The target is a DUF2384 domain-containing protein from a Solirubrobacterales bacterium.

Target sequence: MTLTEVGQSETTFAGRLAAAALGSGVGLVDLERLLPVSERTLRRWLDGETNPRPRDRERALEVIVVLEELARVFKPEGAAIWLFAPNPAFDFAKPADLLTEGRYLEVIGAIEAMGEGVFV

Starting nanobody, numbered sequentially along the chain: QVQLVESGGGLVQAGASLRLSCAASGSTFSSILYSMGWYRQAPGKQRELVAAIIGNGAFTNYADSVKGRFTISRDRAKNMVYLQMNSLKPEDTAVYYCNFKEARYGDQYESWGQGTQVTVSS

This is the structural model for those sequences.
């Protein structure tokens, strides 16, 4: 093998999603709660069988970035807990619920602030 | 539970090549959210990612320090993962660990091999 197998664009999406989930300790069930698609659709994305439609791809990329940032700040067991637990910083809303409501920038901003000031 | 056994380490001169092998056995690899890869740990340093292959081989990831020199590959029929290490440098000296990760039931399962020493002399 003479070439690195890193990243065709389409395989980069499927691989990036899988890597982000594995790195943050998020499983298939958790991805289904974060994304407005069925488990079957998620499996087909992760296998590379179908490409997400533009709307779903944009949403998935936002989730991927959040998961990648969580993996930088938390051990896997901590990242999933943070996502799905009520958080005082969000008036006791869950960060995962903010993501489903399209409030990505608030969630990513909170994670980035933790990475700058928290030793974990 | 997955058991991992590394082989192929040793003492070599700078510029030489080595091929590490990792044999995986145990529970199923039926999940699509899994990865196999190699980490390394030099004395006094934290364990760091070297290379990983994810899922159906759709994504491979390399540390910047090994890009272009190291190649990860997989033989699914034999449940083997390999690390071809070319143009070895003294700074590649470390214990190399095979790693398996799998997402199960919304949780992560992780397994490590015992490690194989790679020593690169000047």
């Amino acid at each position: 093998m003479t070439l690195t197998e890193v990243g065709q664009s389409e395989t980069t999406f499927a691989g990036r999603l899988a890597a982000a989930a594995l790195g943050s300790g998020v499983g298939l069930v958790d991805l289904e709660r974060l994304l407005p698609v069925s488990e079957r659709t998620l499996r087909r994305w992760l296998d590379g069988e179908t490409n997400p439609r533009p709307r779903d791809r944009e949403r998935a990329l936002e989730v991927i970035v959040v998961l990648e940032e969580l993996a930088r700040v938390f051990k896997p067991e901590g990242a999933a807990i943070w996502l799905f637990a009520p958080n005082p910083a969000f008036d006791f809303a869950k960060p995962a619920d903010l993501l489903t409501e399209g409030r990505y920038l608030e969630v990513i901003g909170a994670i980035e602030a933790m990475g700058e000031g928290v030793f974990v | 539970q997955v058991q991992l056994v590394e082989s192929g380490g040793g003492l070599v001169q700078a510029g030489a090549s080595l091929r590490l092998s990792c044999a995986a056995s145990g529970s199923t690899f039926s999940s699509i959210l899994y990865s196999m890869g190699w980490y390394r740990q030099a004395p006094g340093k934290q364990r760091e990612l070297v290379a990983a292959i994810i899922g159906n081989g759709a994504f491979t990831n390399y540390a910047d320090s090994v890009k272009g020199r190291f190649t990860i590959s997989r033989d699914r029929a034999k449940n083997m993962v390999y690390l071809q290490m070319n143009s070895l440098k003294p700074e590649d000296t470390a214990v190399y660990y095979c790693n398996f990760k799998e997402a199960r039931y919304g949780d992560q399962y992780e397994s490590w091999g015992q490690g194989t020493q790679v020593t690169v002399s000047s």

All structures and binding outcomes here are computed predictions, with no affinity measurements behind them.

## Round 1: position 32

The swap I32→V shortened a CDR1 side chain that rested against the target's R43 and L46. Predicted binding was essentially unchanged, and the starting design remained the running best. Valine only grazed target R43 and D47, suggesting that isoleucine's closer packing contributed little.

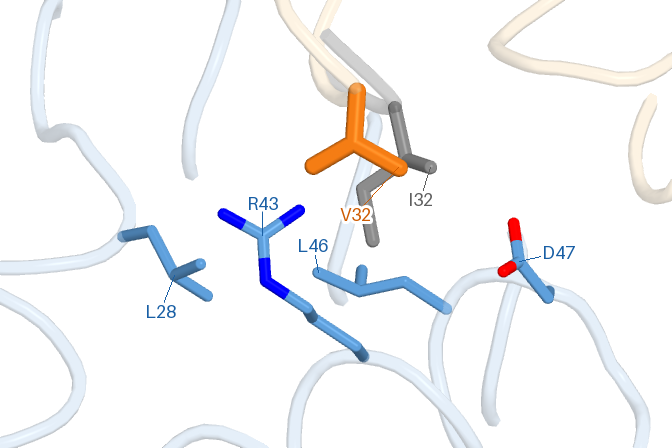
I32→V near target R43, L46 and D47, with the old side chain gray, the new one orange and target residues blue. Here and below, any dashes link polar atoms that lie close in one sampled model; the text goes by what most predictions agree on, which may be fewer bonds.

## Round 2: positions 34 and 35

Y34→F and S35→R altered CDR1 residues that each brushed target L22. The predicted effect was negative, and the pair was dropped. No reliable binding pose emerged. A long, charged arginine may suit a leucine neighbor poorly, but the loss of tyrosine's hydroxyl could also have mattered.

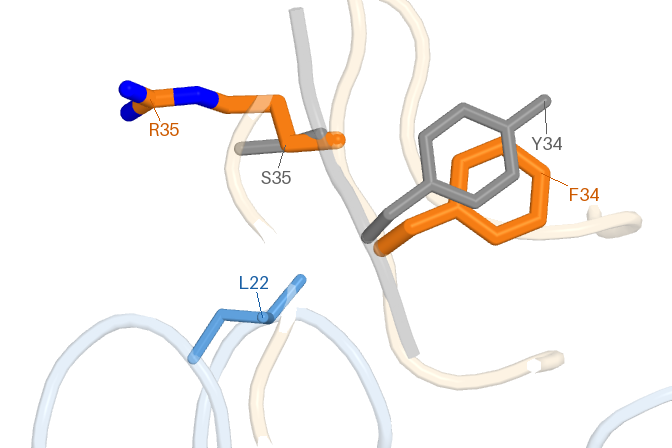
Y34→F and S35→R beside target L22.

## Round 3: positions 33, 54 and 106

This round combined L33→F, I54→R and G106→K. Binder L33 had nestled among target A18, A21, G27, L28 and L46, while I54 lay against A18 and A19. In CDR3, G106 had skimmed target G25, G27 and D30.

The variant was predicted to bind more weakly and was set aside. It could not be placed confidently on the target. Every swap added bulk, so crowding was plausible, though no single one could be blamed.

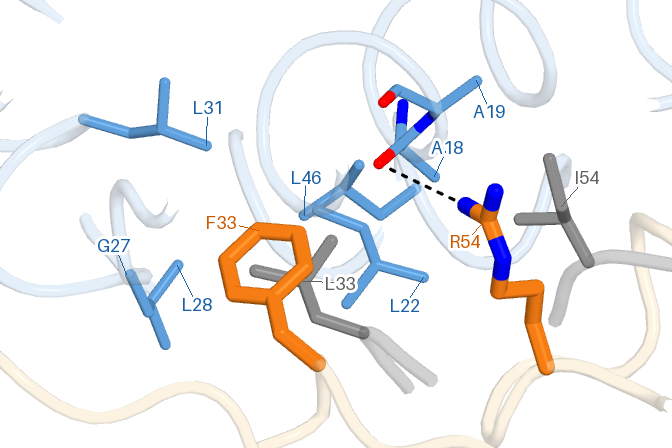
L33→F and I54→R near target A18, A19, L28 and L46.

## Round 4: positions 58 and 105

A58→G in CDR2 and Y105→T in CDR3 replaced residues with no consistent target contact. The pair was computed to be favorable and became the running best.

The backbone of G58 now hydrogen-bonded to that of target Q8, and T105 lightly touched target V29 and D30. Glycine's flexibility may have let CDR2 meet the target's loop, although the round did not separate the swaps' contributions.

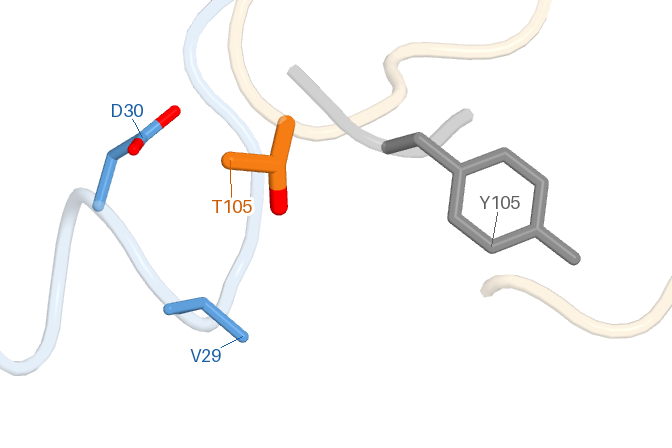
Y105→T near target V29 and D30, with the old binder overlaid on the new pose.

## Round 5: positions 33, 34 and 105

L33→V, Y34→P and T105→L came next. Binder L33 had packed against target A18, A21, G27 and L46; Y34 had grazed L22, and T105 had grazed V29 and D30.

The predicted effect was strongly negative, so none was kept. With no dependable pose, the cause stayed uncertain. Valine might have underfilled leucine's site, or proline might have distorted CDR1.

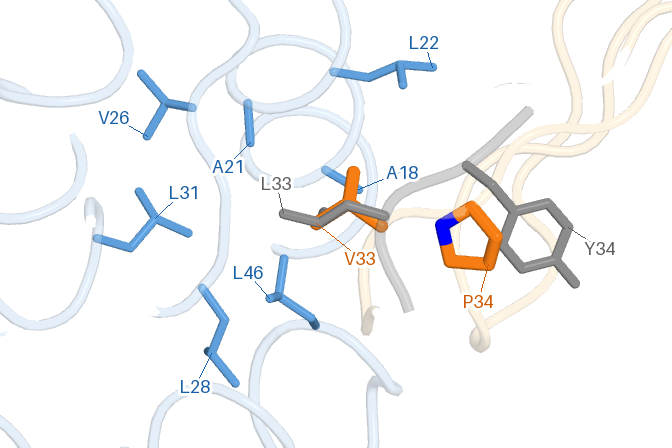
L33→V and Y34→P near target A18, A21, L22 and L46.

## Round 6: positions 33 and 56

L33→M changed the same leucine, and N56→R replaced a CDR2 residue that, in the running best, lay just within reach of target D47. This variant was predicted to bind much more weakly and was discarded.

Its pose was again unresolved. Methionine is hydrophobic and arginine can pair with aspartate, but suitable chemistry on paper does not ensure that longer side chains will fit.

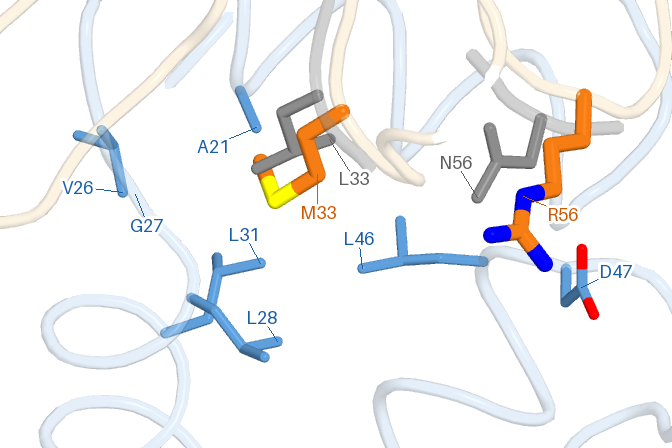
L33→M and N56→R near target A21, L28, L46 and D47.

## Round 7: position 59

F59→Q replaced a CDR2 ring that leaned on target Q8, A14 and G15. The predicted effect was positive, making this the running best.

Glutamine packed against target T11 and G15 and hydrogen-bonded to the backbone of T12. The binder's framework also engaged: I72 formed a backbone hydrogen bond with target G7, and R76 a salt bridge with target E5. A flexible amide probably suited this polar loop better than a ring did.

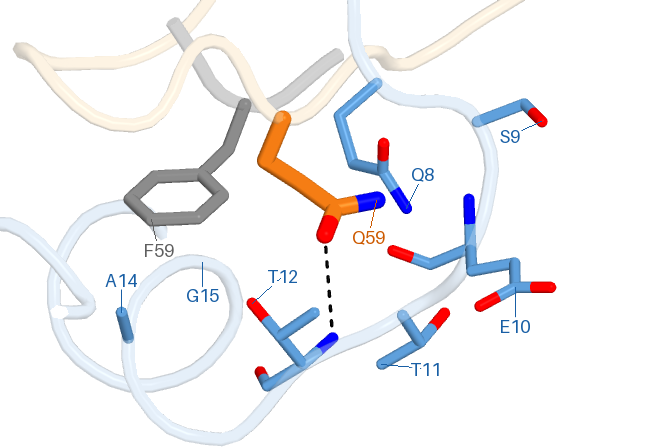
F59→Q near target Q8, T11, T12 and G15.

## Round 8: positions 32, 33 and 35

I32→W, L33→I and S35→D were all in CDR1. Binder I32 had contacted target R43 and L46, L33 had occupied the patch around A18, A21 and L28, and S35 had brushed L22.

The combination was computed to be highly unfavorable and was not kept. No trustworthy pose was found. Tryptophan's bulk, isoleucine's different branching and a charge beside target L22 were all possible causes.

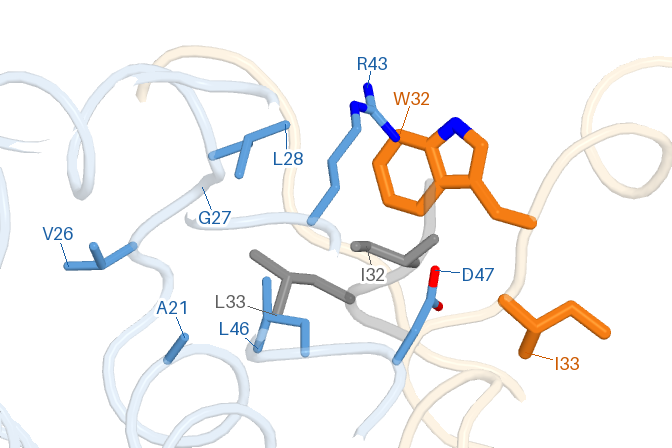
I32→W and L33→I near target L28, R43 and L46, with the variant overlaid on the earlier design's pose.

## Round 9: positions 57, 107 and 108

The swaps were G57→E, D107→S and Q108→L. Binder G57 had lightly touched target Q8 and L46, and D107 had shared a backbone hydrogen bond with G25. Q108 had packed against target P76 and hydrogen-bonded to the backbone of L22.

Predicted to bind more tightly, this design took over as the running best. E57 merely skimmed target Q8, A14, L46 and G48, S107 kept the backbone bond, and L108 retained only the P76 contact. Binder T105 settled against target V29, while binder D75 lost its packing with target L3. Leucine may have suited proline's nonpolar ring, but the gain belonged to the swaps as a set.

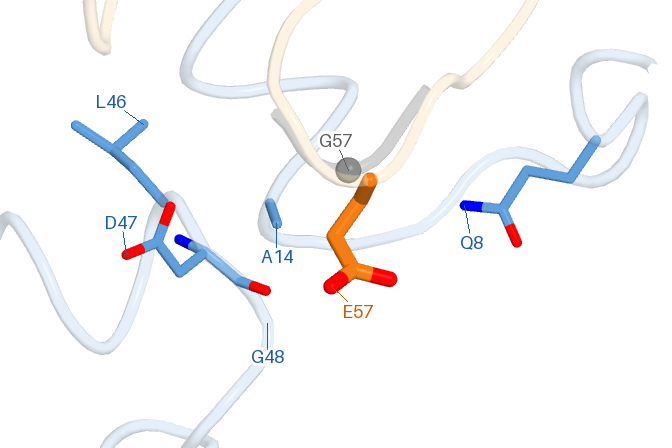
G57→E near target Q8, A14, L46 and G48.

## Round 10: positions 53 and 108

I53→V shortened a CDR2 residue that grazed target G7, and L108→I reshaped the side chain resting on target P76. The predicted effect was negative, and the running best stood.

V53 made no steady contact, whereas I108 reached target L22 and G25 as well as P76. However, binder I72 lost its bond to target G7, and binder R74 and R76 lost packing and a salt bridge, respectively, with target E5. These distant losses may have outweighed the local gain.

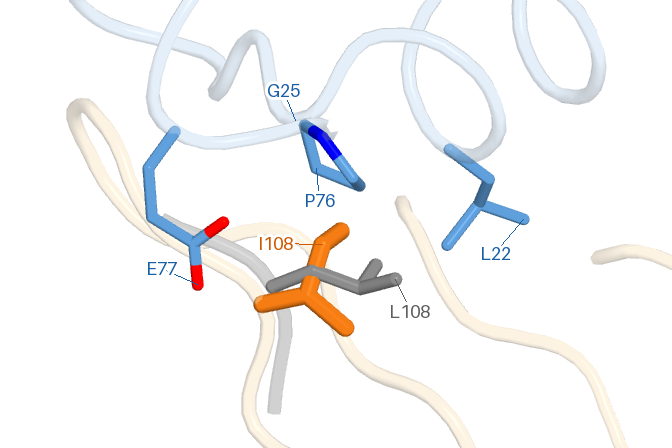
L108→I near target L22, G25 and P76.

## Round 11: position 54

I54→Y enlarged the side chain lying on target A18 and A19. On its own, this swap was computed to be strongly unfavorable, and it was rejected.

Tyrosine packed against target A19 and L22 instead, and binder Q59 gained a hydrogen bond to the backbone of target E10. The alanine-lined helix face likely preferred a compact hydrophobic partner, consistent with the result for arginine in round 3.

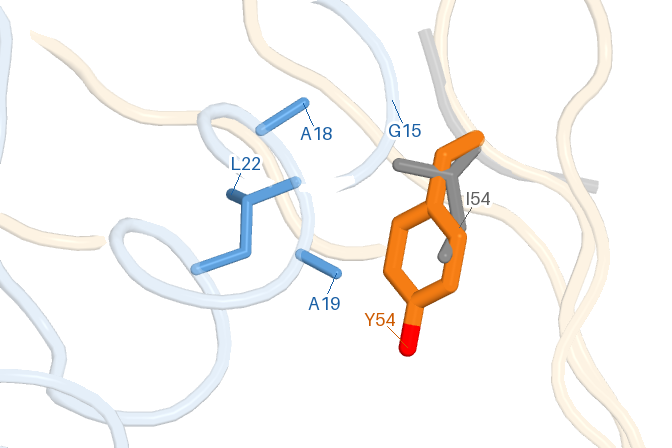
I54→Y near target A18, A19 and L22.

## Round 12: positions 58 and 107

G58→Y and S107→Q replaced residues whose backbones hydrogen-bonded to target Q8 and G25, respectively. The variant was predicted to bind far more weakly and went no further.

Both bonds disappeared, and binder T60 lost its hold on target G7 and Q8. New contacts, from binder N61 to target L3 and binder L108 to target L22, apparently did not compensate. Larger side chains may have hindered the close approach of the backbones.

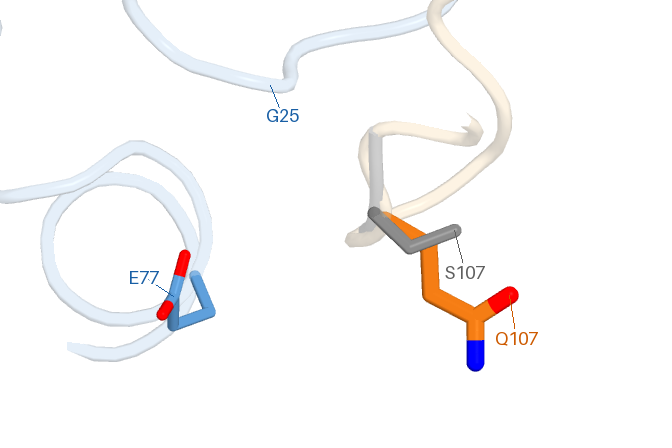
S107→Q near target G25 and E77.

## Round 13: position 60

T60→Q changed a CDR2 residue that packed against target G7 and Q8 and hydrogen-bonded to Q8's backbone. The predicted effect was neutral, so threonine stayed.

Q60 had no stable contact, and binder G58, I72 and S73 lost their interactions with target Q8, G7 and V6. Meanwhile, binder Q59 gained a hydrogen bond to target T12, and binder L108 reached target L22. The contacts did not readily explain why so much rearrangement cost so little.

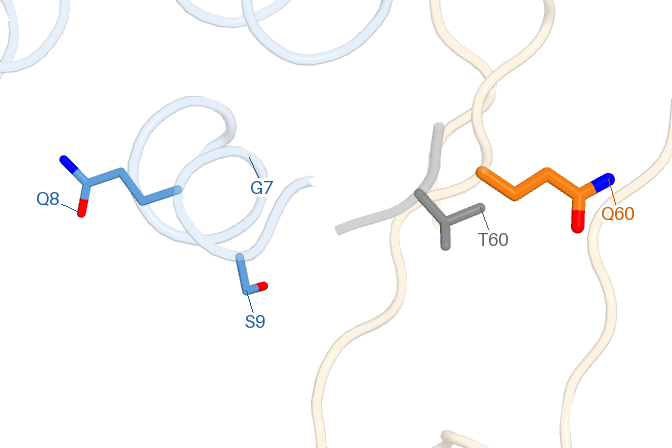
T60→Q near target G7, Q8 and S9.

## Round 14: positions 57 and 108

E57→N and L108→V replaced a glutamate that skimmed target Q8, A14, L46 and G48 and the leucine on target P76. The pair was computed to be unfavorable, leaving the running best in place.

N57 hydrogen-bonded to target T12 and V108 still packed against P76, so the contacts offered no clear explanation. Valine branches close to the backbone, like the isoleucine of round 10, hinting that leucine's shape was preferable.

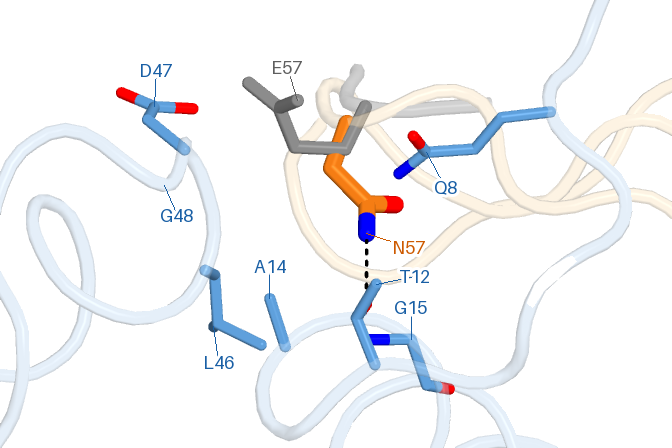
E57→N near target Q8, T12, A14 and L46.

## Round 15: positions 59 and 105

Q59→Y and T105→D were made together. Binder Q59 had packed against target T11 and G15 and bonded to the backbone of T12, while T105 had rested on V29. The predicted effect was strongly negative, and neither was retained.

Y59 lay against target E10 and G15 without the T12 bond. D105 still touched target V29 but brought negative charge close to D30. Repulsion and the lost hydrogen bond could each have contributed.

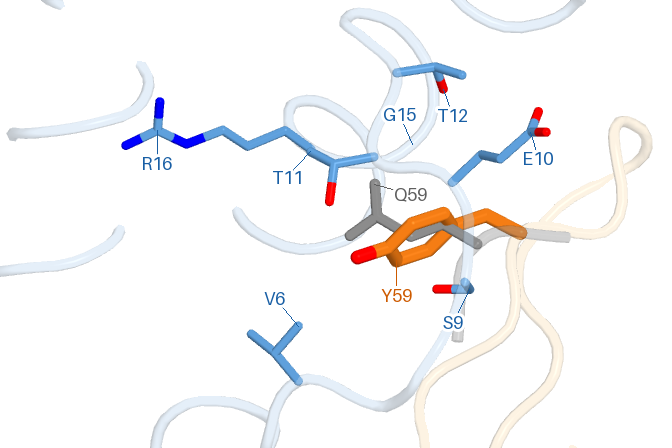
Q59→Y near target E10, T11, T12 and G15.

## What the predictions favor

The best design came from round 9 and carried G57→E, A58→G, F59→Q, Y105→T, D107→S and Q108→L. It had a confidently modelled interface and was predicted to bind much more tightly than the start.

Final sequence: QVQLVESGGGLVQAGASLRLSCAASGSTFSSILYSMGWYRQAPGKQRELVAAIIGNEGQTNYADSVKGRFTISRDRAKNMVYLQMNSLKPEDTAVYYCNFKEARTGSLYESWGQGTQVTVSS

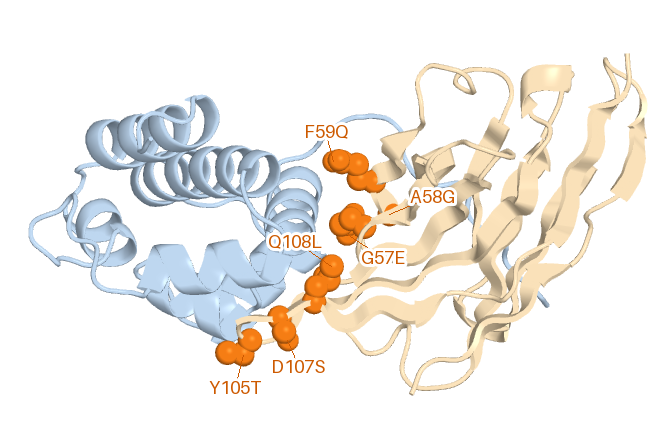
The final complex, with the target pale blue, the binder pale orange and side chains that differ from the start as orange spheres.

Against the target's helices, the predictions favor compact hydrophobic side chains. Binder I54 suits target A18 and A19, where tyrosine was costly. Binder L33 fills the patch around target A18, A21, L28 and L46; every variant replacing it lost a reliable pose, though each carried other swaps. Nearby, binder N56 hydrogen-bonds to target D47, and position 32 tolerates valine.

Along the target's N-terminal loop, the predictions favor backbone pairing and polar partners: binder G58 beside target Q8, Q59 reaching T12, and framework R74 and R76 forming salt bridges with E5. Binder T60 joins this pairing but tolerates glutamine.

In CDR3, the favored combination is a small, uncharged residue at 105 against target V29, glycine and serine at 106 and 107 with their backbones bonding to target D30 and G25, and leucine at 108 on target P76. With the caution that most evidence comes from combined swaps, the predictions argue against aromatic rings at binder positions 54, 58 and 59, extensive changes to CDR1, and negative charge beside target D30.